# Fitting a nanobody to a bacterial DUF4406 domain

How can a binder cover nonpolar surface while satisfying the charges scattered through it? This site on a bacterial DUF4406 domain-containing protein posed that problem, because its helices and loops placed proline, leucine and valine beside aspartate, glutamate and arginine. All structures and binding outcomes described here were computed, not measured.

Target sequence: MILVAGPYRSGTGDDPAKLRANVDSMNDVAVRLFRQGHLPVTGEALALPLIERAGSGTVGDAVFDEIFHPISSRLLSRCDAVLRVGGPSAGADEMVRQARAEGKLVFTALDDVPGPA

Starting nanobody: EVQLVESGGGLVQPGRSLTLSCAASGFISSANLIGWYRQAPGKQRELVAAIWGIATKYADSVKGRFTISRDNAKNSIYLQMNSLRPEDTALYYCARFNTSDYDSPDNYWGQGTQVTVSS

Residues were numbered sequentially along each chain, without an antibody numbering scheme. Each step mutated the working design, the best nanobody found up to that point.

## CDR1 and CDR2 against the target helices

Step 1 combined p.Ala31Phe in CDR1 with p.Trp52Phe in CDR2. Ala31 had only grazed target Arg20, while Trp52 lay against target Tyr8, Pro16, Leu19, Arg20 and Val23. Predicted binding was stronger, and this became the working design. Phe31 reached target Val23, Ala45, Leu48 and Pro49, and Phe52 kept all the tryptophan's partners except Tyr8. The added nonpolar contact probably helped, although neither mutation was tested alone.

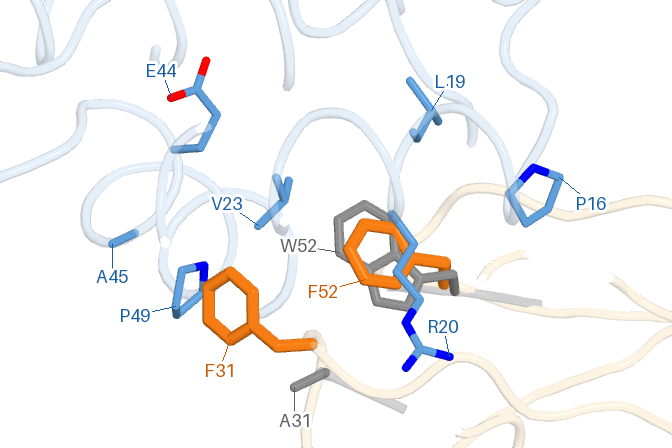
The mutations p.Trp52Phe and p.Ala31Phe near target Pro16, Arg20, Val23 and Pro49, with old side chains gray, new ones orange and target residues blue. These views use one predicted model apiece and draw its polar contacts as dashes; only those that persist from model to model count as bonds in the text.

Step 2 made p.Ile54Val, shortening a CDR2 side chain that touched target Glu52, Ser56, Thr58 and Val59. Predicted binding was essentially unchanged, so Ile54 stayed. Valine lost Glu52 but kept the target loop residues, suggesting that isoleucine's extra carbon contributed little.

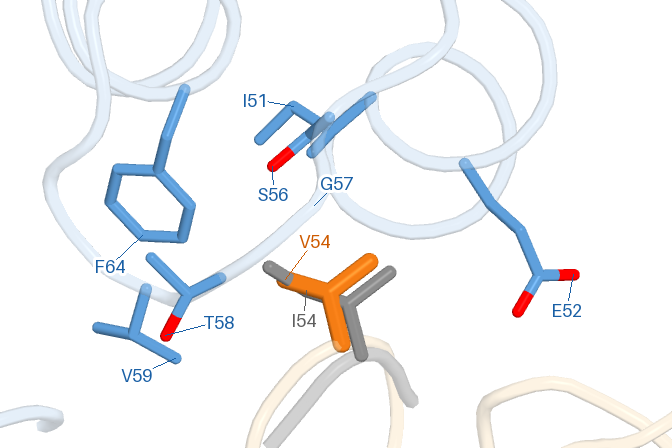
The mutation p.Ile54Val beside target Glu52, Ser56, Thr58 and Val59.

Step 3 introduced p.Phe31Tyr, p.Leu33Gly and p.Ile54Tyr. Phe31 had covered the patch around target Pro49, Leu33 in CDR1 had met target Pro16, Ala17 and Arg20, and Ile54 had rested on target Glu52 and the following loop. Predicted binding was far weaker, and the variant was discarded. It could not be placed reliably on the target, so no contacts explained the loss, though removing leucine's side chain plausibly left a gap.

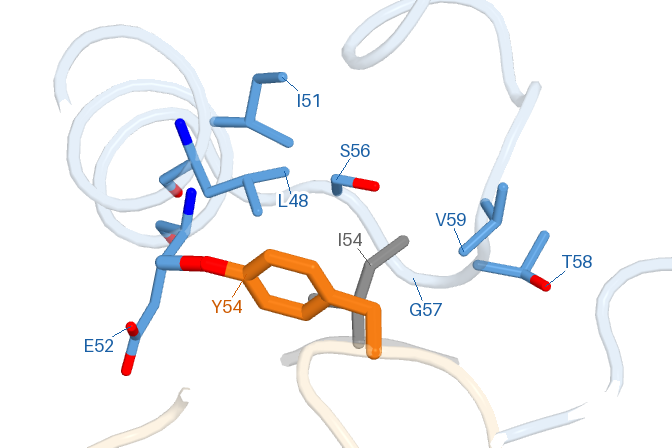
The mutation p.Ile54Tyr among target Leu48, Ile51, Glu52 and Val59.

Step 4 grouped p.Phe31Ala, p.Ala55Gly and p.Thr99Ser. Phe31 had covered the same patch, Ala55 in CDR2 had touched target Pro16, and the backbone of Thr99 in CDR3 had hydrogen-bonded to target Arg20. The modelled interface deteriorated sharply, and none was kept. No dependable binding geometry emerged, leaving the removal of nonpolar surface as only a possible cause.

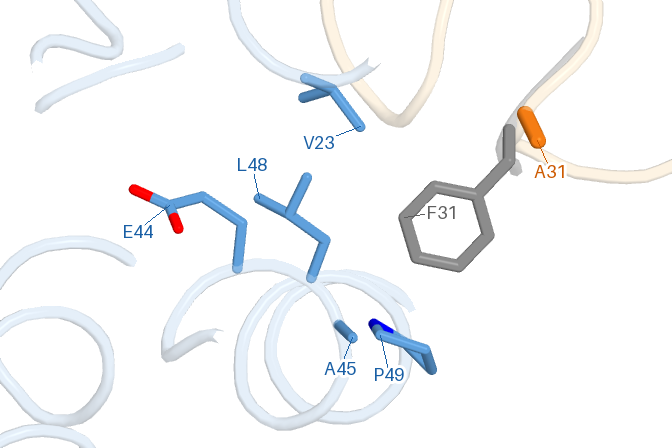
The mutation p.Phe31Ala, overlaid on the earlier design's pose, near target Val23, Ala45, Leu48 and Pro49.

Step 5 placed p.Gly53Phe at a CDR2 position that had made no consistent target contact. The modelled interface improved, and the mutation joined the working design. Phe53 lay against target Leu48, Pro49 and Glu52, while binder Phe31 gave up Leu48. The ring probably buried helix surface that glycine had no means of reaching.

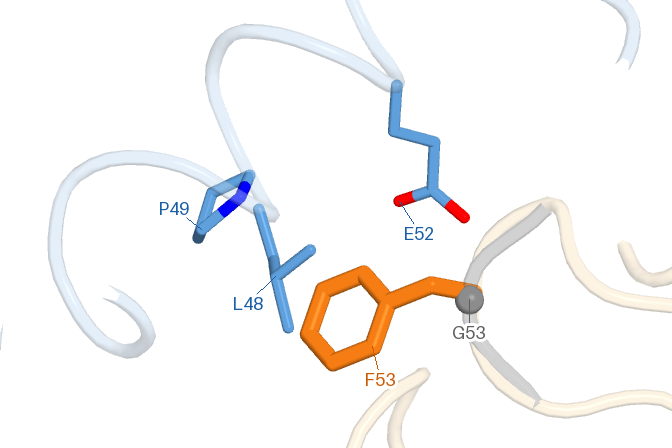
The mutation p.Gly53Phe beside target Leu48, Pro49 and Glu52.

Step 6 paired p.Phe52Tyr with p.Ala55Tyr. In the working design, Phe52 touched target Tyr8, Pro16, Leu19, Arg20 and Val23, and Ala55 touched target Pro16. Predicted binding became much weaker, so both were dropped. Tyr52 lost target Tyr8 and Val23, while Tyr55 traded Pro16 for target Tyr8, Asp14 and Leu19. A hydroxyl in nonpolar surroundings, or the bulk at position 55, may have shifted CDR2.

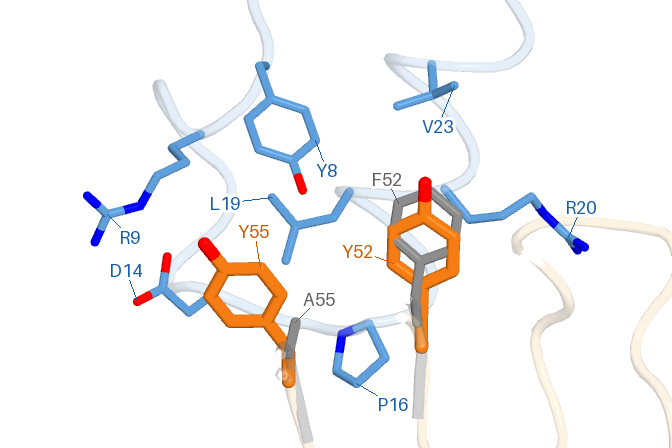
The mutations p.Phe52Tyr and p.Ala55Tyr near target Tyr8, Asp14, Pro16, Leu19 and Val23.

Step 7 combined p.Ile54Val and p.Ala55Gly, trimming residues that had met the loop around target Thr58 and target Pro16, respectively. The modelled interface deteriorated severely, and the working design stood. The complex was too uncertain to interpret, but valine alone had been neutral, so suspicion fell on glycine.

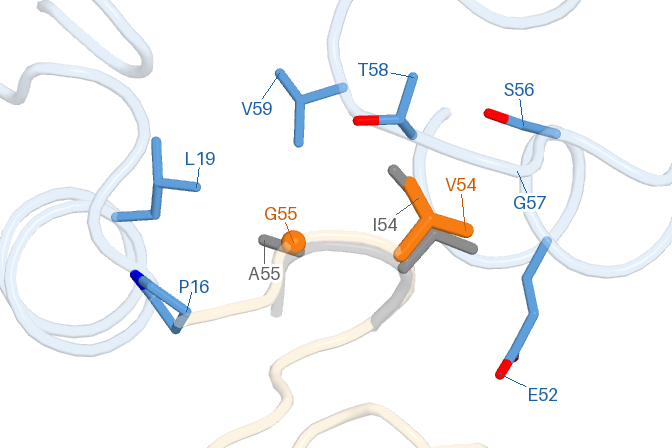
The mutations p.Ile54Val and p.Ala55Gly near target Pro16, Ser56, Thr58 and Val59.

Step 8 made p.Phe53His and p.Lys57Tyr. Phe53 had covered target Leu48, Pro49 and Glu52, while Lys57 in CDR2 had touched target Pro16 and formed a salt bridge with Asp15. Much weaker predicted binding ruled the pair out. His53 hydrogen-bonded to the backbone of target Leu48 but lost Pro49, and Tyr57 retained only Pro16. The new bond apparently could not repay the lost charge pair and nonpolar contact.

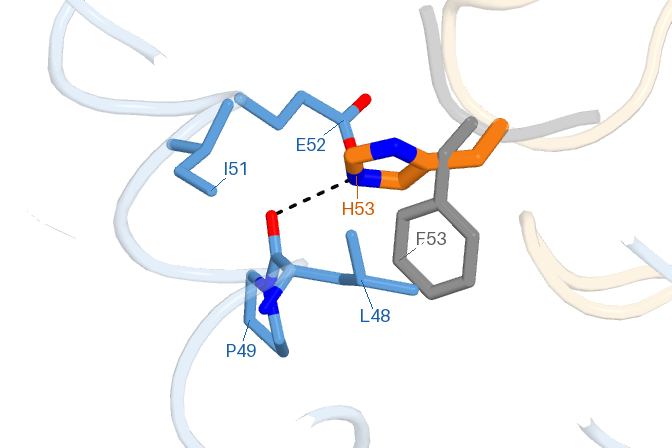
The mutation p.Phe53His beside target Leu48, Pro49, Ile51 and Glu52.

Step 9 brought together p.Phe31Val, p.Leu33Trp and p.Phe97Gln. Phe31 had touched target Val23 and Ala45, Leu33 had met target Pro16, Ala17 and Arg20, and the backbone of Phe97 in CDR3 had hydrogen-bonded to that arginine. Predicted binding was far weaker, and the set was rejected. Crowding by tryptophan was conceivable, but without a trustworthy model of the complex the cause remained open.

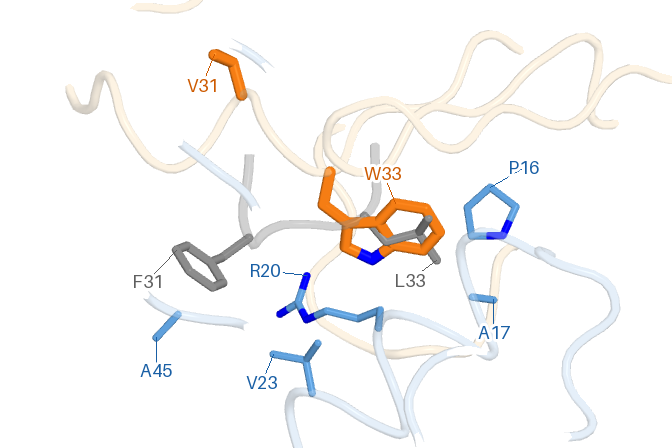
The mutations p.Leu33Trp and p.Phe31Val near target Pro16, Ala17, Arg20, Val23 and Ala45.

## CDR2 and CDR3 at the target loops and Arg20

Step 10 combined p.Ile54Val, p.Thr56Lys and p.Asn98Pro. Ile54 had touched target Glu52, Ser56, Thr58 and Val59, whereas Thr56 in CDR2 and Asn98 in CDR3 only brushed target Pro16 and Arg20, respectively. Predicted binding grew stronger, and all three entered the working design. Val54 kept the same partners, and Lys56 remained peripheral. The Pro98 backbone hydrogen-bonded to target Arg20, and binder Ser100 gained hydrogen bonds to the backbone of target Ala17 and Ala21. Proline restricts backbone rotation and may have steadied CDR3, but its effect was not isolated.

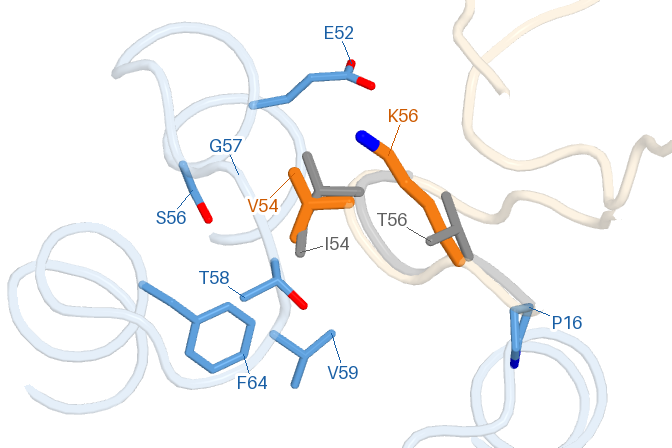
The mutations p.Ile54Val and p.Thr56Lys near target Pro16, Glu52, Gly57 and Val59.

Step 11 introduced p.Val54Thr, p.Ala55Phe and p.Thr99Asp. Val54 had rested on the loop around target Thr58, Ala55 had touched target Pro16, and the Thr99 backbone had bonded to target Arg20. The modelled interface deteriorated greatly, and nothing was carried forward. Thr54 kept only target Ser56, Asp99 made no lasting contact, and Phe55 left Pro16 for target Tyr8, Asp14, Leu19, Val59 and Phe64. The ring's wider reach seemingly failed to offset the losses, and it may have caused some.

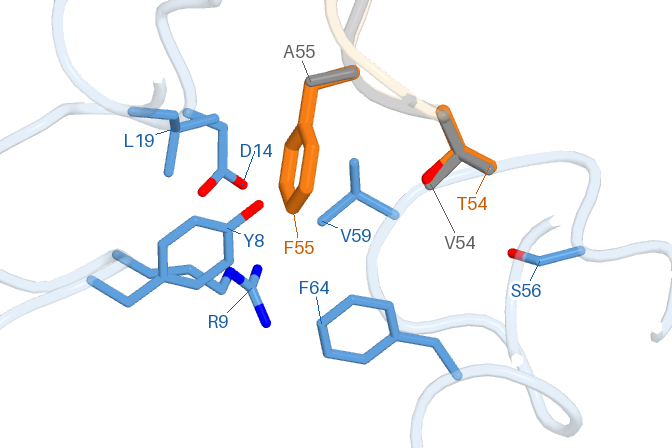
The mutations p.Ala55Phe and p.Val54Thr near target Tyr8, Leu19, Ser56, Val59 and Phe64.

Step 12 tested p.Val54Tyr alone, where valine had met target Glu52, Ser56, Thr58 and Val59. Predicted binding was much weaker, so valine remained. Tyrosine exchanged Glu52 and Ser56 for target Leu48, Ile51 and Phe64. These contacts did not explain the loss, although a large ring with a polar tip may have fitted poorly where isoleucine and valine both served.

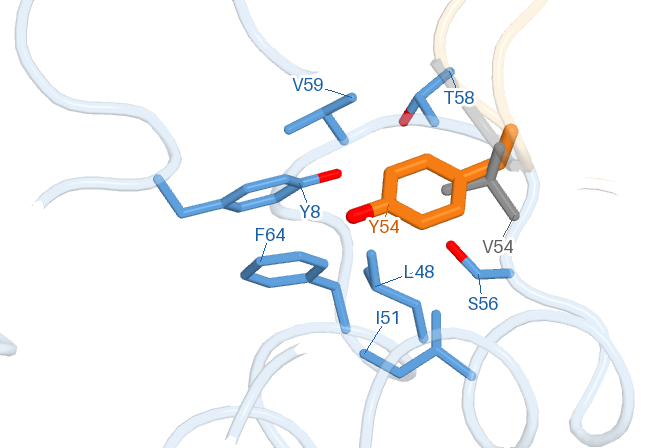
The mutation p.Val54Tyr among target Leu48, Ile51, Thr58, Val59 and Phe64.

## Around target Asp15 and Pro16

Step 13 made p.Tyr102Trp in CDR3. Tyr102 had lain against target Asp15 and Ala17, hydrogen-bonding to the aspartate and to the alanine's backbone. Predicted binding was weaker, and tyrosine was retained. Trp102 found no stable partner, and binder Thr99 and Ser100 lost their bonds to target Arg20 and Ala21, respectively. The larger ring, lacking a hydroxyl, probably could not reproduce tyrosine's bonding geometry.

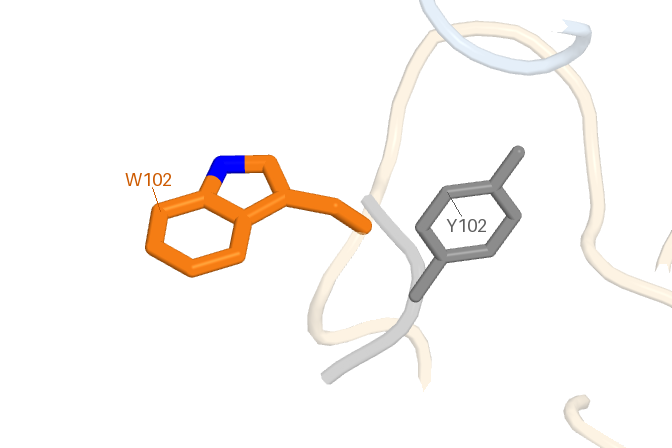
The mutation p.Tyr102Trp, with the old binder overlaid on the new pose and no target residue near enough to draw.

In step 14, p.Phe52Ile replaced the ring that touched target Pro16, Leu19, Arg20 and Val23. The modelled interface deteriorated sharply, and Phe52 stayed. Isoleucine lost Leu19 and Val23, and binder Thr99 lost its bond to target Arg20. Nonpolar character alone seemed insufficient without the reach of a ring.

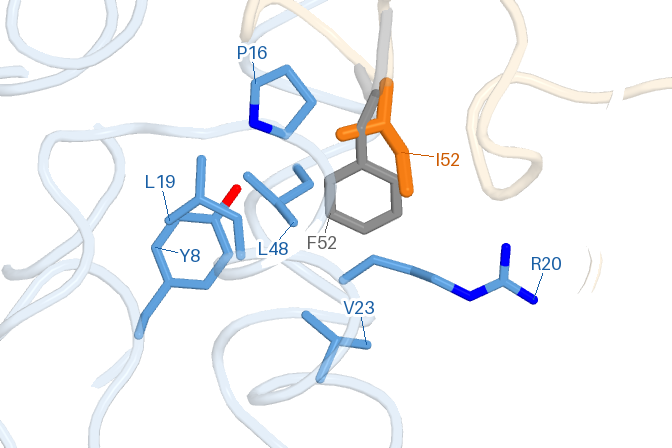
The mutation p.Phe52Ile beside target Pro16, Leu19, Arg20 and Val23.

Step 15 grouped p.Ala55Phe, p.Lys56Glu and p.Tyr102His. Ala55 had touched target Pro16, Lys56 had skimmed target Pro16 and Gly57, and Tyr102 had bonded to target Asp15 and Ala17. With far weaker predicted binding, the variant was set aside. Its placement was uncertain, so crowding at position 55 and a new negative charge facing an acidic site remained conjectures.

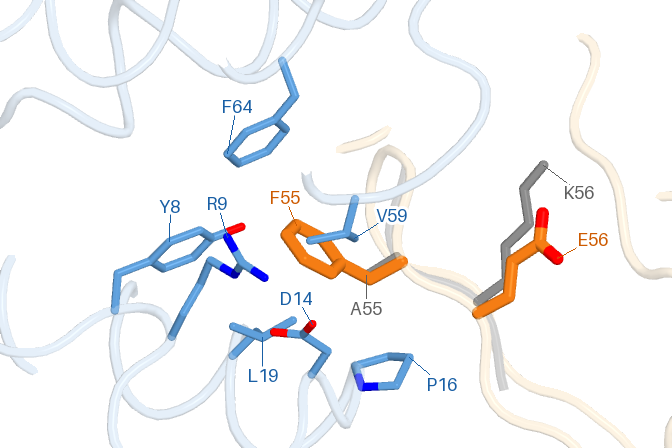
The mutations p.Ala55Phe and p.Lys56Glu near target Tyr8, Asp14, Pro16 and Val59.

Step 16 paired p.Ala50Tyr with p.Lys57Val in CDR2. Ala50 had scarcely reached target Pro16, while Lys57 had touched it and paired with target Asp15. The modelled interface deteriorated severely, and neither was adopted. Tyr50 hydrogen-bonded to Asp15 and also met target Pro16 and Ala17, but the salt bridge vanished, as did binder Ser100's bonds to the target backbone. As in step 8, losing lysine's charge was a plausible but unisolated cause.

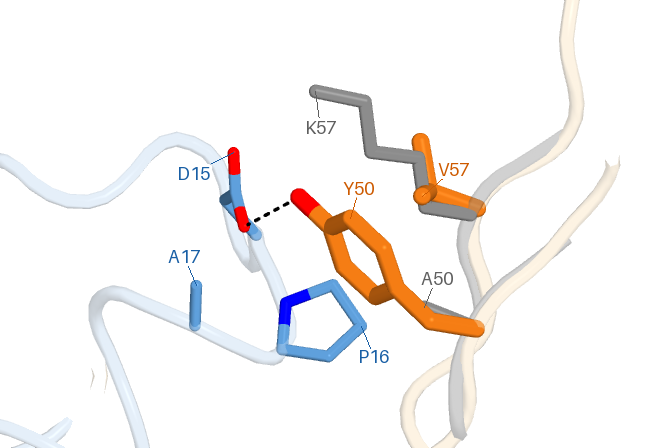
The mutations p.Ala50Tyr and p.Lys57Val beside target Asp15, Pro16 and Ala17.

Step 17 made p.Ala55Gly alone, removing the methyl group from a residue that rested on target Pro16. Predicted binding was far weaker, and alanine was kept. Glycine only grazed the target, while binder Phe31 lost target Pro49 and binder Thr99 lost its bond to target Arg20. Lost packing and a more flexible loop were likely reasons, and both could have applied in steps 4 and 7.

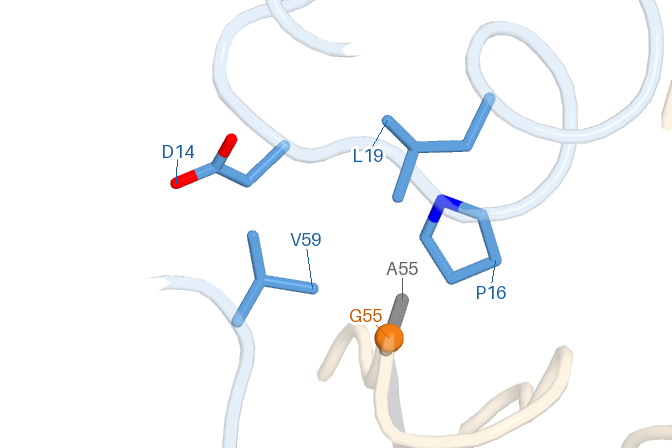
The mutation p.Ala55Gly near target Asp14, Pro16, Leu19 and Val59.

Step 18 combined p.Phe52Leu and p.Pro98Ser. Phe52 had spanned target Pro16, Leu19, Arg20 and Val23, and the Pro98 backbone had bonded to that arginine. The modelled interface deteriorated greatly, leaving the working design unchanged. Ser98 preserved its bond, but binder Thr99 and Ser100 lost theirs to target Arg20 and Ala21, respectively. Leu52 missed target Leu19 and Val23 just as isoleucine had, suggesting that the absent ring again mattered.

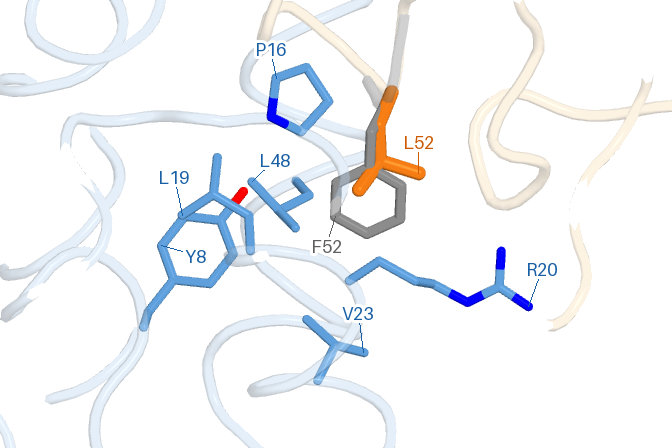
The mutation p.Phe52Leu beside target Pro16, Leu19, Arg20 and Val23.

## The whole interface

The best design came from step 10 and carried p.Ala31Phe, p.Trp52Phe, p.Gly53Phe, p.Ile54Val, p.Thr56Lys and p.Asn98Pro. Its predicted binding was far stronger than that of the starting nanobody, and its interface was modelled with moderate confidence.

Final nanobody: EVQLVESGGGLVQPGRSLTLSCAASGFISSFNLIGWYRQAPGKQRELVAAIFFVAKKYADSVKGRFTISRDNAKNSIYLQMNSLRPEDTALYYCARFPTSDYDSPDNYWGQGTQVTVSS

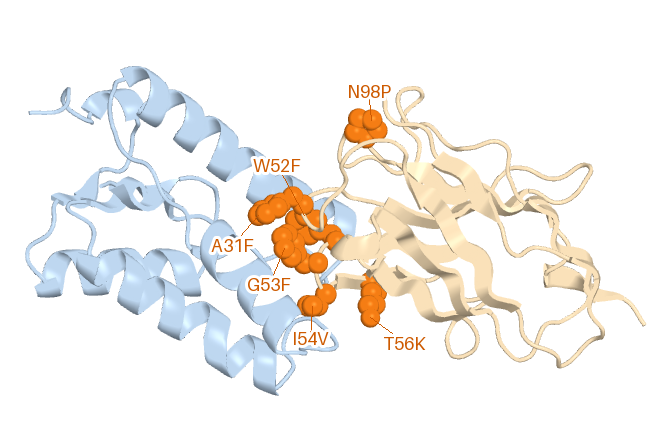
The whole final complex, with the target pale blue, the binder pale orange and side chains that differ from the start shown as orange spheres.

The predictions favored phenylalanines against the target helices: binder position 52 across target Pro16, Leu19, Arg20 and Val23, position 53 on target Leu48 and Pro49, and, on less direct evidence, position 31 beside it. They favored valine or isoleucine at binder position 54, against the loop around target Thr58, and alanine at position 55, against target Pro16. Binder Leu33 also covered that proline and was replaced only in unfavorable combinations.

For the polar groups, the favored design offered Lys57 and Tyr102 to target Asp15, the backbone of positions 97 to 99 (including Pro98) to target Arg20, and Ser100 to the backbone of target Ala17 and Ala21.

Single mutations argued against isoleucine at binder position 52, tyrosine at 54, glycine at 55 and tryptophan at 102. Combined mutations also cast doubt on leucine or tyrosine at 52, aromatic residues at 55 and removal of Lys57. Overall, the predictions favored side chains sized to their own patch of the target, with the salt bridge and the CDR3 hydrogen bonds left intact.